# An antibody Fv against a YgiT-type zinc finger protein

The site on this YgiT-type zinc finger protein from Pseudomonadota posed a problem of mixed chemistry: nonpolar side chains on a helix and neighbouring strands lay among charged and hydroxyl-bearing groups, which are costly to bury without partners. All structures and binding outcomes described here were computed, and none was measured.

Target sequence: MKCPVCGSADLVREKRDMPFTYREQTTVITEVGADWCNACGEALTDPEQSERVMAAIKRFRLQVDAG

Starting Fv: VH: QVQLVQSGAEVKKPGASVKVSCKGSGYTFREYFIHWVRQAPGQRLEWIGEILVGLRDAKYNQKFKGRVTLTVDISASTAYMELSSLRSEDTAVYYCARSQFFGNGALHIWGQGTLVTVSS VL: DVVMTQSPLSLPVTPGEPASISCRSSQSVVHDVGMNFLNWYLQKPGQSPQLLIYGASNRASGVPDRFSGSGSGTDFTLKISRVEAEDVGVYYCMQALLYPHTFGQGTKVEIK

Structure prediction before any mutation:
Amino acid sequence: MKCPVCGSADLVREKRDMPFTYREQTTVITEVGADWCNACGEALTDPEQSERVMAAIKRFRLQVDAG
Amino acid sequence: QVQLVQSGAEVKKPGASVKVSCKGSGYTFREYFIHWVRQAPGQRLEWIGEILVGLRDAKYNQKFKGRVTLTVDISASTAYMELSSLRSEDTAVYYCARSQFFGNGALHIWGQGTLVTVSS
Amino acid sequence: DVVMTQSPLSLPVTPGEPASISCRSSQSVVHDVGMNFLNWYLQKPGQSPQLLIYGASNRASGVPDRFSGSGSGTDFTLKISRVEAEDVGVYYCMQALLYPHTFGQGTKVEIK
């Protein structure tokens, strides 16, 4: 499947760690399964991974804001 | 194809407000940052702020705090930037752009820009 | 705010010649895991900016290999090995690690 952003490369299904930075603090969301474009860096996550990623971000931002 | 399409040009008087829309298409809108960047005539690009769409959580350039509000309508796949108390120096082309929350913050997709003119 | 300083601000070039653009940040834009939050954009006349280089050194899709980026931390360079007419426009560096995100002044590349 061609990348819908750049159109130049086929997407590669794999798991990658995703760093997320908030207020100069960083967390890593591990083993996020997505279809990745190695040409432009775009990732397409499925609904289950999207929910997991958003929940992780919400928890991290609450933690940072509390400290 | 992933696209960001912005609302049309606006002419406003000082003291008014403007609301620019940015409609995304091509896949799941809620997983991304939408950034707003402006460019006054002859000037550099200036970051206004960003909103993490799925959380509806915005961060602003402090220069604009109190005058700018970023919102989203996820069901319409549309982000909005509202700028109030307009001044002549707010005359600029306003861009929306999209980034992933991970990686290096690259703005992969840009809207076509919306000219906002503020004149008395 | 992190100040991004580009040099030169104007760069007239002869077609076929190399070009080099410097970008310096007032603070490090390298993430703890070694990732550079420094990206380069080209704004061609009358167009929206377009991503050229991400993470200091990675070409965006469709960008010719005559473009290359290098540097880390605070000092970054964009090089064009042989300038072509289609490369005219304003080049911006942007840091996206620290808030607010900030752009350099821009470097206008034009054919002389």
């Amino acid at each position: 499947m061609k990348c819908p952003v750049c159109g130049s490369a086929d997407l590669v299904r794999e798991k990658r760690d995703m760093p997320f930075t908030y207020r100069e603090q960083t967390t890593v969301i591990t083993e996020v399964g997505a279809d990745w474009c190695n040409a432009c860096g775009e990732a397409l996550t499925d609904p289950e991974q999207s929910e997991r990623v958003m929940a992780a971000i919400k928890r991290f931002r609450l933690q940072v804001d509390a400290g | 194809q992933v696209q960001l399409v912005q609302s049309g040009a606006e002419v406003k008087k000082p003291g008014a407000s403007v609301k620019v829309s940015c409609k995304g298409s091509g896949y799941t809108f809620r997983e991304y940052f939408i950034h707003w960047v402006r460019q006054a005539p002859g000037q550099r690009l200036e970051w206004i702020g960003e909103i993490l769409v799925g959380l509806r959580d915005a961060k602003y350039n402090q220069k604009f705090k109190g005058r700018v509000t970023l919102t989203v309508d996820i069901s319409a796949s549309t982000a909005y930037m509202e700028l109030s108390s307009l001044r002549s120096e707010d005359t600029a082309v306003y861009y929306c752009a999209r980034s992933q929350f991970f990686g290096n913050g690259a703005l992969h997709i840009w809207g076509q820009g919306t000219l906002v003119t503020v004149s008395s | 705010d992190v100040v991004m300083t580009q040099s030169p601000l104007s760069l007239p070039v002869t077609p076929g010649e190399p070009a080099s653009i410097s970008c310096r940040s007032s603070q490090s834009v390298v993430h703890d895991v070694g990732m550079n939050f420094l990206n380069w954009y080209l704004q061609k006349p009358g167009q929206s900016p377009q991503l050229l280089i991400y993470g200091a050194s990675n070409r965006a899709s469709g960008v010719p290999d005559r473009f290359s980026g290098s540097g880390s931390g605070t000092d970054f360079t964009l090089k064009i090995s042989r300038v072509e007419a289609e490369d005219v426009g304003v080049y911006y560096c942007m840091q996206a690690l620290l808030y607010p995100h900030t752009f350099g002044q821009g470097t206008k590349v034009e054919i002389k």

Numbering runs sequentially along each chain and follows no antibody scheme. Heavy-chain and light-chain residues belong to the binder.

## The target helix and adjoining strands

Step 1 made heavy-chain p.Asp57Tyr in CDR-H2, where the aspartate had formed a salt bridge with target Arg61. The variant was predicted to lose much of the starting design's affinity. It could not be placed reliably on the target, so the cause was uncertain, but a bulky, neutral ring would be a poor substitute for the arginine's charge partner.

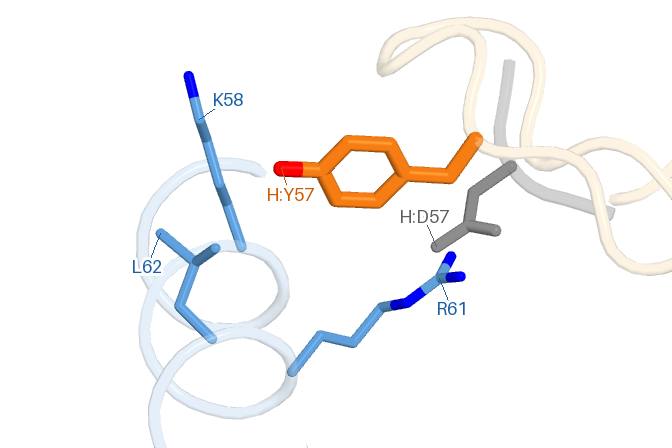
Heavy-chain p.Asp57Tyr, with the old side chain in gray, the new one in orange, and target Lys58, Arg61 and Leu62 in blue. In every panel, a dashed line is a polar contact in that particular model; the discussion ignores those that don't recur across predictions.

Step 2 made heavy-chain p.Phe101Gln in CDR-H3, whose ring had rested against target Met18, Phe20, Ile29, Val53 and Ile57. The predicted effect was that binding became neither stronger nor weaker, and the starting design stayed. Glutamine touched only target Val53, and the contacts did not explain why that loss cost so little.

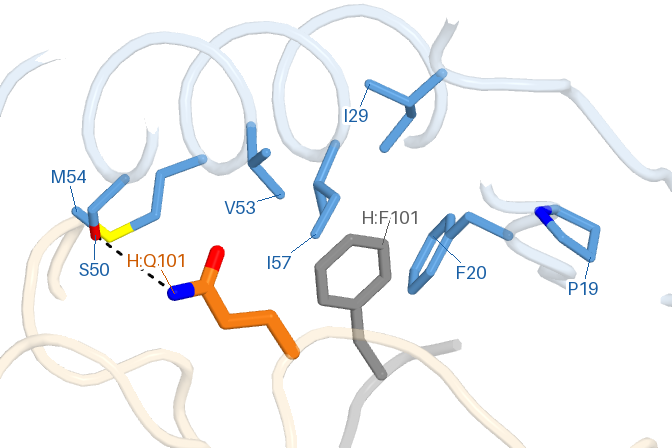
Heavy-chain p.Phe101Gln among target Phe20, Ile29, Val53 and Ile57.

Step 3 changed the next residue with heavy-chain p.Phe102Met, replacing a ring that lay against target Met18, Trp36 and Ala43. When assessed, the variant was predicted to perform like the best design so far and was not kept. Methionine still reached target Met18 and Trp36, suggesting that a flexible nonpolar side chain could do much of the ring's work.

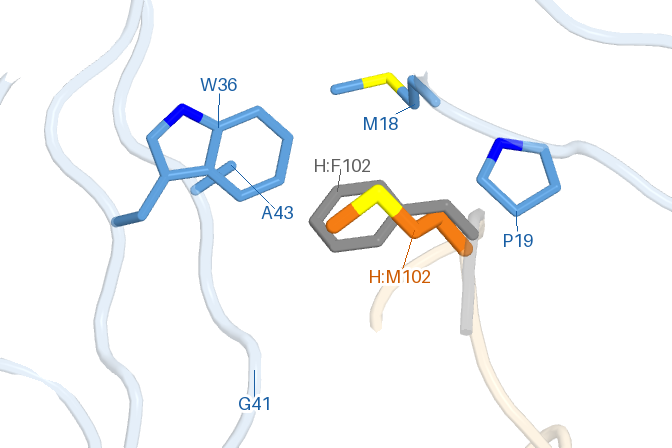
Heavy-chain p.Phe102Met beside target Met18, Trp36 and Ala43.

## CDR-H1 beside target Ser50

Step 4 introduced heavy-chain p.Glu31Asp. The glutamate had hydrogen-bonded to target Thr45 and Ser50 and leaned on the latter. Against the best design so far, the advantage in predicted binding went to the variant, which was carried forward. Aspartate kept both polar partners, perhaps with less flexibility to give up on binding.

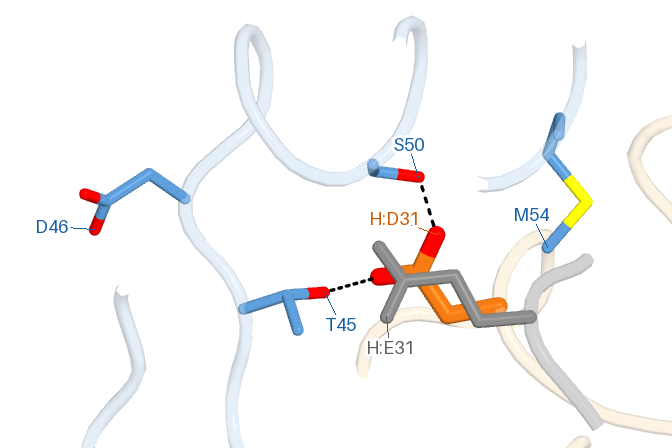
Heavy-chain p.Glu31Asp near target Thr45 and Ser50.

Step 5 made heavy-chain p.Arg30Phe, where arginine had only grazed target Pro47, Ser50 and Met54. With the best design so far as the baseline, the change raised predicted affinity and was kept. The ring settled against target Ser50 and Met54, probably covering the helix better. New hydrogen bonds from heavy-chain Gln100 to the target Ala43 backbone and from heavy-chain His108 to target Glu42 may also have helped, although heavy-chain Tyr32 lost its hold on that glutamate.

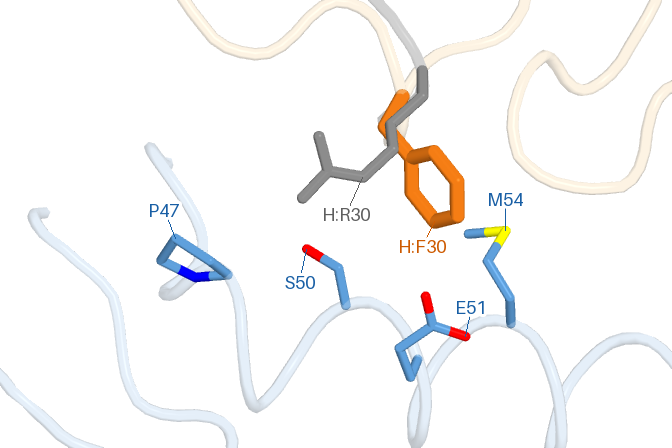
Heavy-chain p.Arg30Phe beside target Pro47, Ser50 and Met54.

## CDR-H3 and CDR-H1 along the strands

Step 6 made heavy-chain p.Phe101Ile, at a ring that by then contacted target Met18, Val53 and Ile57. The variant was expected to keep about the affinity of the best design so far and was set aside. Isoleucine touched only target Ile57. Together with the glutamine result, this suggested that the position did not need an aromatic ring.

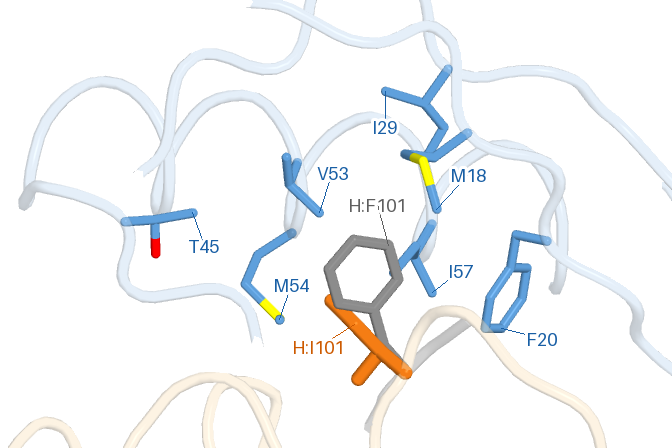
Heavy-chain p.Phe101Ile among target Met18, Val53 and Ile57.

Step 7 paired heavy-chain p.Gln100Ser and p.Phe102Tyr. Glutamine had lain against target Glu42, hydrogen-bonding to it and to the Ala43 backbone, while phenylalanine had touched target Met18, Trp36 and Ala43. The modelled effect was much weaker binding, and neither change was kept. Serine retained only the bond to target Glu42. Tyrosine left target Trp36 and bonded to the backbone of Gly41 and Ala43. Lost packing or the cost of burying a hydroxyl may have outweighed those bonds, but neither change was tested alone.

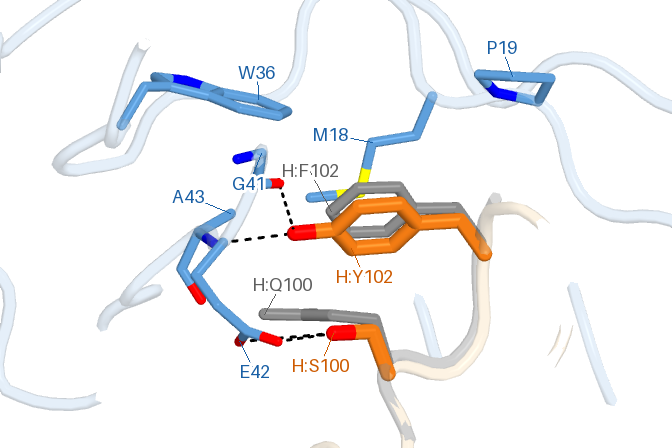
Heavy-chain p.Gln100Ser and p.Phe102Tyr near target Trp36, Gly41, Glu42 and Ala43.

Step 8 made heavy-chain p.Tyr27Ile in CDR-H1, where tyrosine had rested on target Leu44. In the computed assessment, the variant performed like the best design so far and was not adopted. Isoleucine met the same leucine, so a nonpolar contact of either shape seemed to serve.

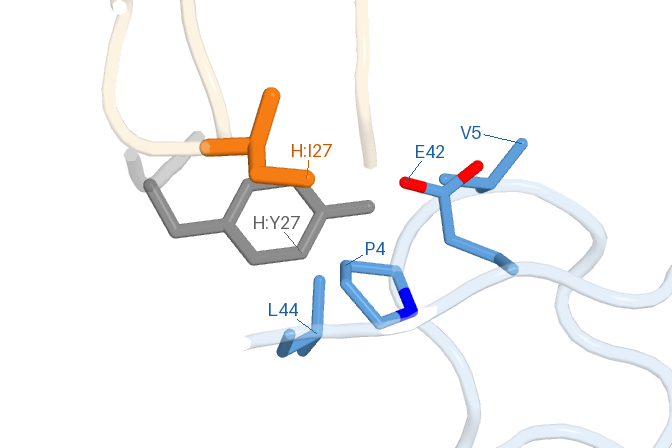
Heavy-chain p.Tyr27Ile beside target Pro4, Val5 and Leu44.

## Contacts across both chains

Step 9 combined heavy-chain p.Phe30Arg with light-chain p.Tyr99Asp in CDR-L3. The phenylalanine had covered target Ser50 and Met54, and the tyrosine target Tyr22 and Arg23. Relative to the best design so far, the pair sharply lowered predicted affinity and was dropped. Arginine only brushed the helix, and aspartate scarcely reached target Glu24. Lost aromatic packing and the approach of like charges were plausible causes, though their shares were unresolved.

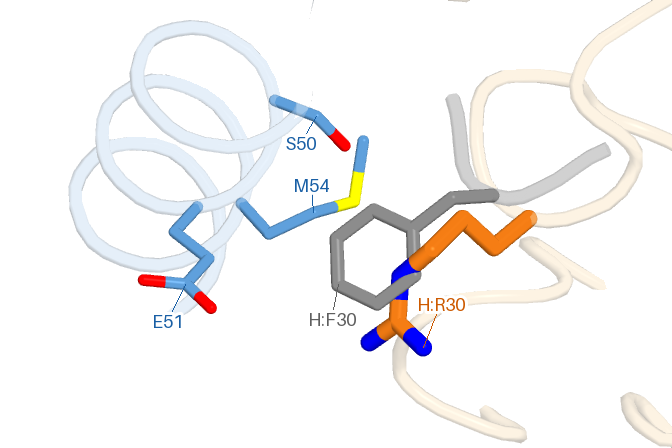
Heavy-chain p.Phe30Arg near target Ser50, Glu51 and Met54.

Step 10 made heavy-chain p.Tyr32Asn and p.Arg98Glu with light-chain p.Phe37Glu and p.Leu97Asp. The heavy-chain tyrosine had hydrogen-bonded to the target Ala43 backbone, and the arginine had formed a salt bridge with target Glu42. The light-chain phenylalanine and leucine had touched target Thr21 and Glu24, respectively. The variant was predicted to lose a great deal of affinity and was discarded. No dependable binding geometry emerged, but the new acids may have been repelled by target Glu42 and Glu24.

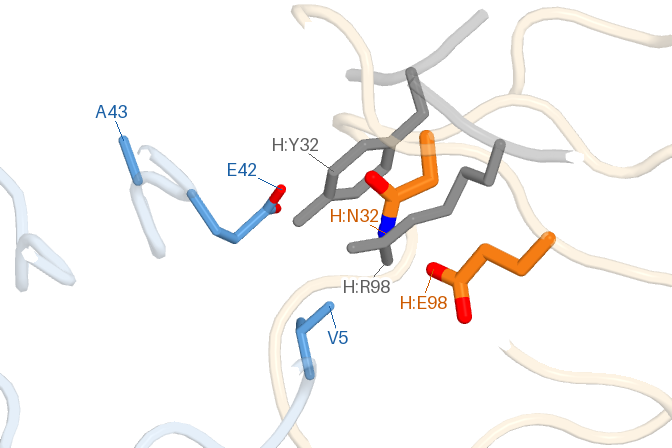
Heavy-chain p.Tyr32Asn and p.Arg98Glu beside target Val5, Glu42 and Ala43.

Step 11 grouped heavy-chain p.Phe33Tyr, p.Asp57Gln, p.Lys59Leu and p.Arg98Lys. Phenylalanine had contacted target Phe20, and lysine had lain against target Tyr22 and hydrogen-bonded to it. Aspartate and arginine had paired with target Arg61 and Glu42, respectively. The expected effect was far weaker binding, so the best design so far stood. The complex was too uncertain to read contacts from. Removing the acid opposite target Arg61 echoed step 1, although any of the changes could have contributed.

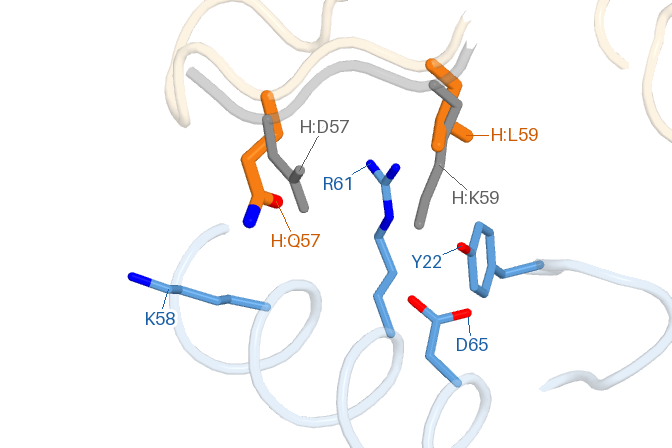
Heavy-chain p.Lys59Leu and p.Asp57Gln near target Tyr22, Arg61 and Asp65.

Step 12 made light-chain p.Asp32Gly in CDR-L1 and p.Leu97Ile in CDR-L3. Aspartate had skimmed target Glu24 and Thr26, while leucine had leaned on target Glu24. On assessment, the variant matched the best design so far in predicted binding and was not kept. Glycine lightly touched target Thr26, and isoleucine lay against target Thr21. Giving up a marginal contact and swapping similar side chains apparently mattered little.

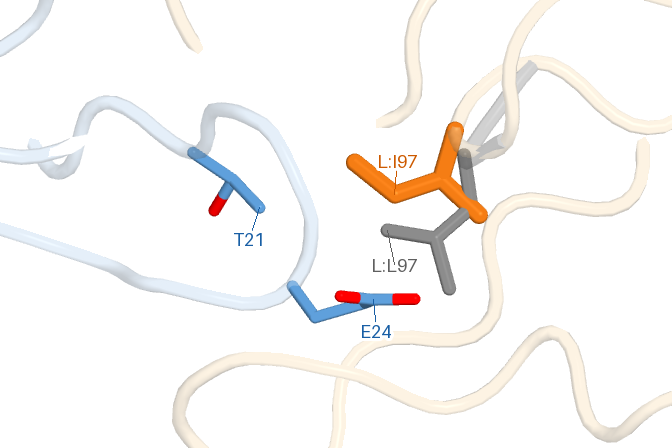
Light-chain p.Leu97Ile beside target Thr21 and Glu24.

## The helix face and the target Thr21 strand

Step 13 made heavy-chain p.Gly54Ile in CDR-H2, where glycine had been in faint contact with target Met54. The comparison of predicted binding strongly favored the best design so far, which stayed. The variant had no trustworthy placement. A branched side chain may have crowded the helix or strained a loop shape that depended on glycine.

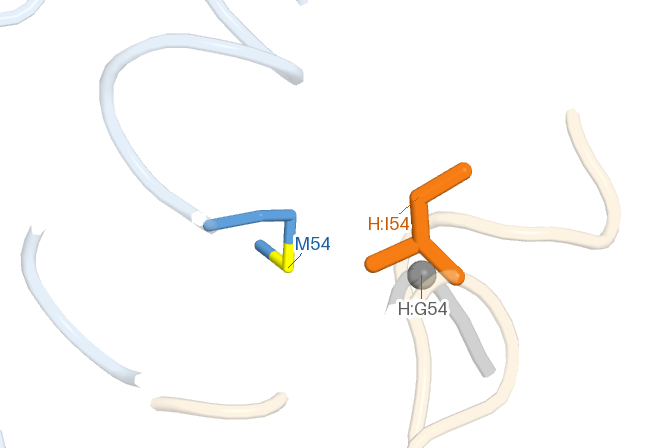
Heavy-chain p.Gly54Ile next to target Met54.

Step 14 combined heavy-chain p.Phe101Ile with light-chain p.His31Asp in CDR-L1. Phenylalanine had touched target Met18, Val53 and Ile57, and histidine target Thr21 and Thr26. With the best design so far as the baseline, the pair raised predicted affinity and was carried forward. Aspartate hydrogen-bonded to both threonines, isoleucine met target Phe20, Met54 and Ile57, and heavy-chain Phe102 traded target Trp36 for Ile29 and Val53. Since isoleucine alone had been neutral in step 6, the gain probably depended on the aspartate, a good acceptor for threonine hydroxyls.

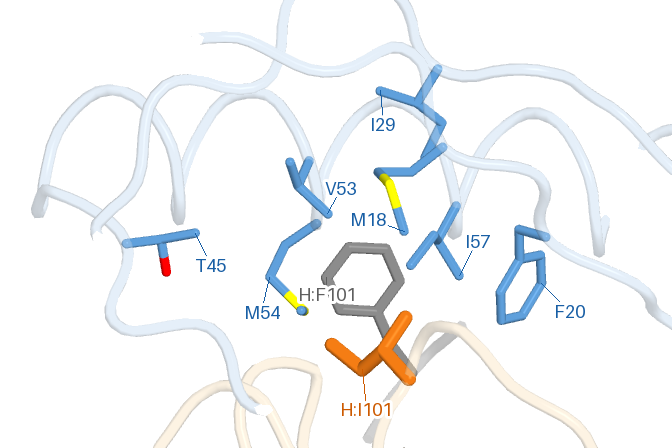
Heavy-chain p.Phe101Ile among target Phe20, Met54 and Ile57.

Step 15 made heavy-chain p.Phe30Arg, p.Leu55Val and p.Gln100Leu with light-chain p.Asp31Asn. Phenylalanine had rested on target Ser50, and leucine on target Met54 and Lys58. Glutamine had hydrogen-bonded to target Glu42, while aspartate had bonded to target Thr21 and Thr26 and touched Glu24. The variant was predicted to gain affinity and was kept.

Arginine merely grazed target Met54, valine preserved the helix contacts, and the new leucine lay against target Gly41 and Glu42. Asparagine kept the bond to target Thr21, and heavy-chain Glu50 gained a salt bridge with target Arg61. That bridge and the removal of an acid near target Glu24 may have offset the lost ring, but no single change could be credited.

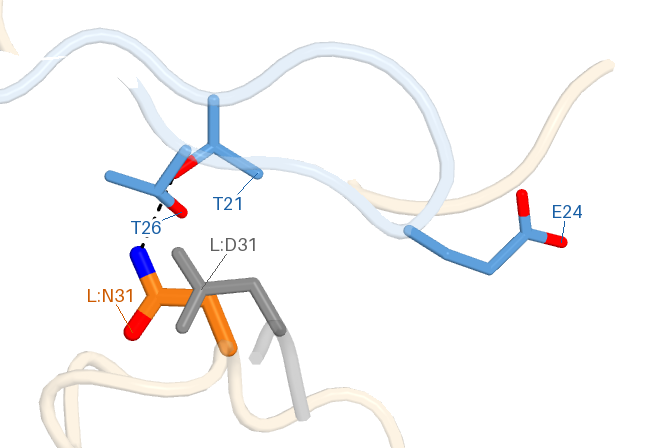
Light-chain p.Asp31Asn beside target Thr21, Glu24 and Thr26.

## The whole interface

The step 15 variant ranked best overall, far above the start, with a confidently predicted interface. It carried heavy-chain p.Glu31Asp, p.Leu55Val, p.Gln100Leu and p.Phe101Ile, plus light-chain p.His31Asn.

Final Fv: VH: QVQLVQSGAEVKKPGASVKVSCKGSGYTFRDYFIHWVRQAPGQRLEWIGEILVGVRDAKYNQKFKGRVTLTVDISASTAYMELSSLRSEDTAVYYCARSLIFGNGALHIWGQGTLVTVSS VL: DVVMTQSPLSLPVTPGEPASISCRSSQSVVNDVGMNFLNWYLQKPGQSPQLLIYGASNRASGVPDRFSGSGSGTDFTLKISRVEAEDVGVYYCMQALLYPHTFGQGTKVEIK

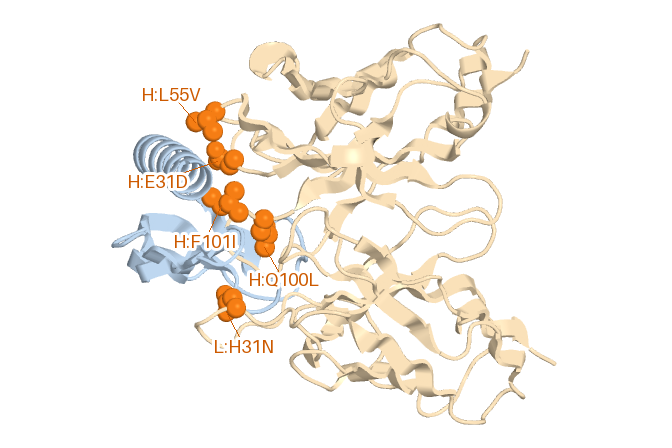
The final complex, with the target in pale blue, the binder in pale orange and side chains differing from the start as orange spheres.

The predictions favored complementary charges around a nonpolar centre. Heavy-chain Asp57 and Glu50 paired with target Arg61, and heavy-chain Arg98 with target Glu42. Nonpolar heavy-chain Phe33, Leu52, Val55, Ile101 and Phe102 covered the helix and adjoining strands, with latitude at positions 101 and 102. Short hydrogen-bonding side chains suited the target's hydroxyls: aspartate at heavy-chain position 31, and aspartate or asparagine at light-chain position 31.

The predictions argued against bulk at heavy-chain Gly54 and against losing the acid at heavy-chain Asp57. On the less direct evidence of combined changes, they also disfavored heavy-chain Ser100 together with Tyr102, the loss of light-chain Tyr99, and acids in place of heavy-chain Arg98 or the nonpolar light-chain contacts.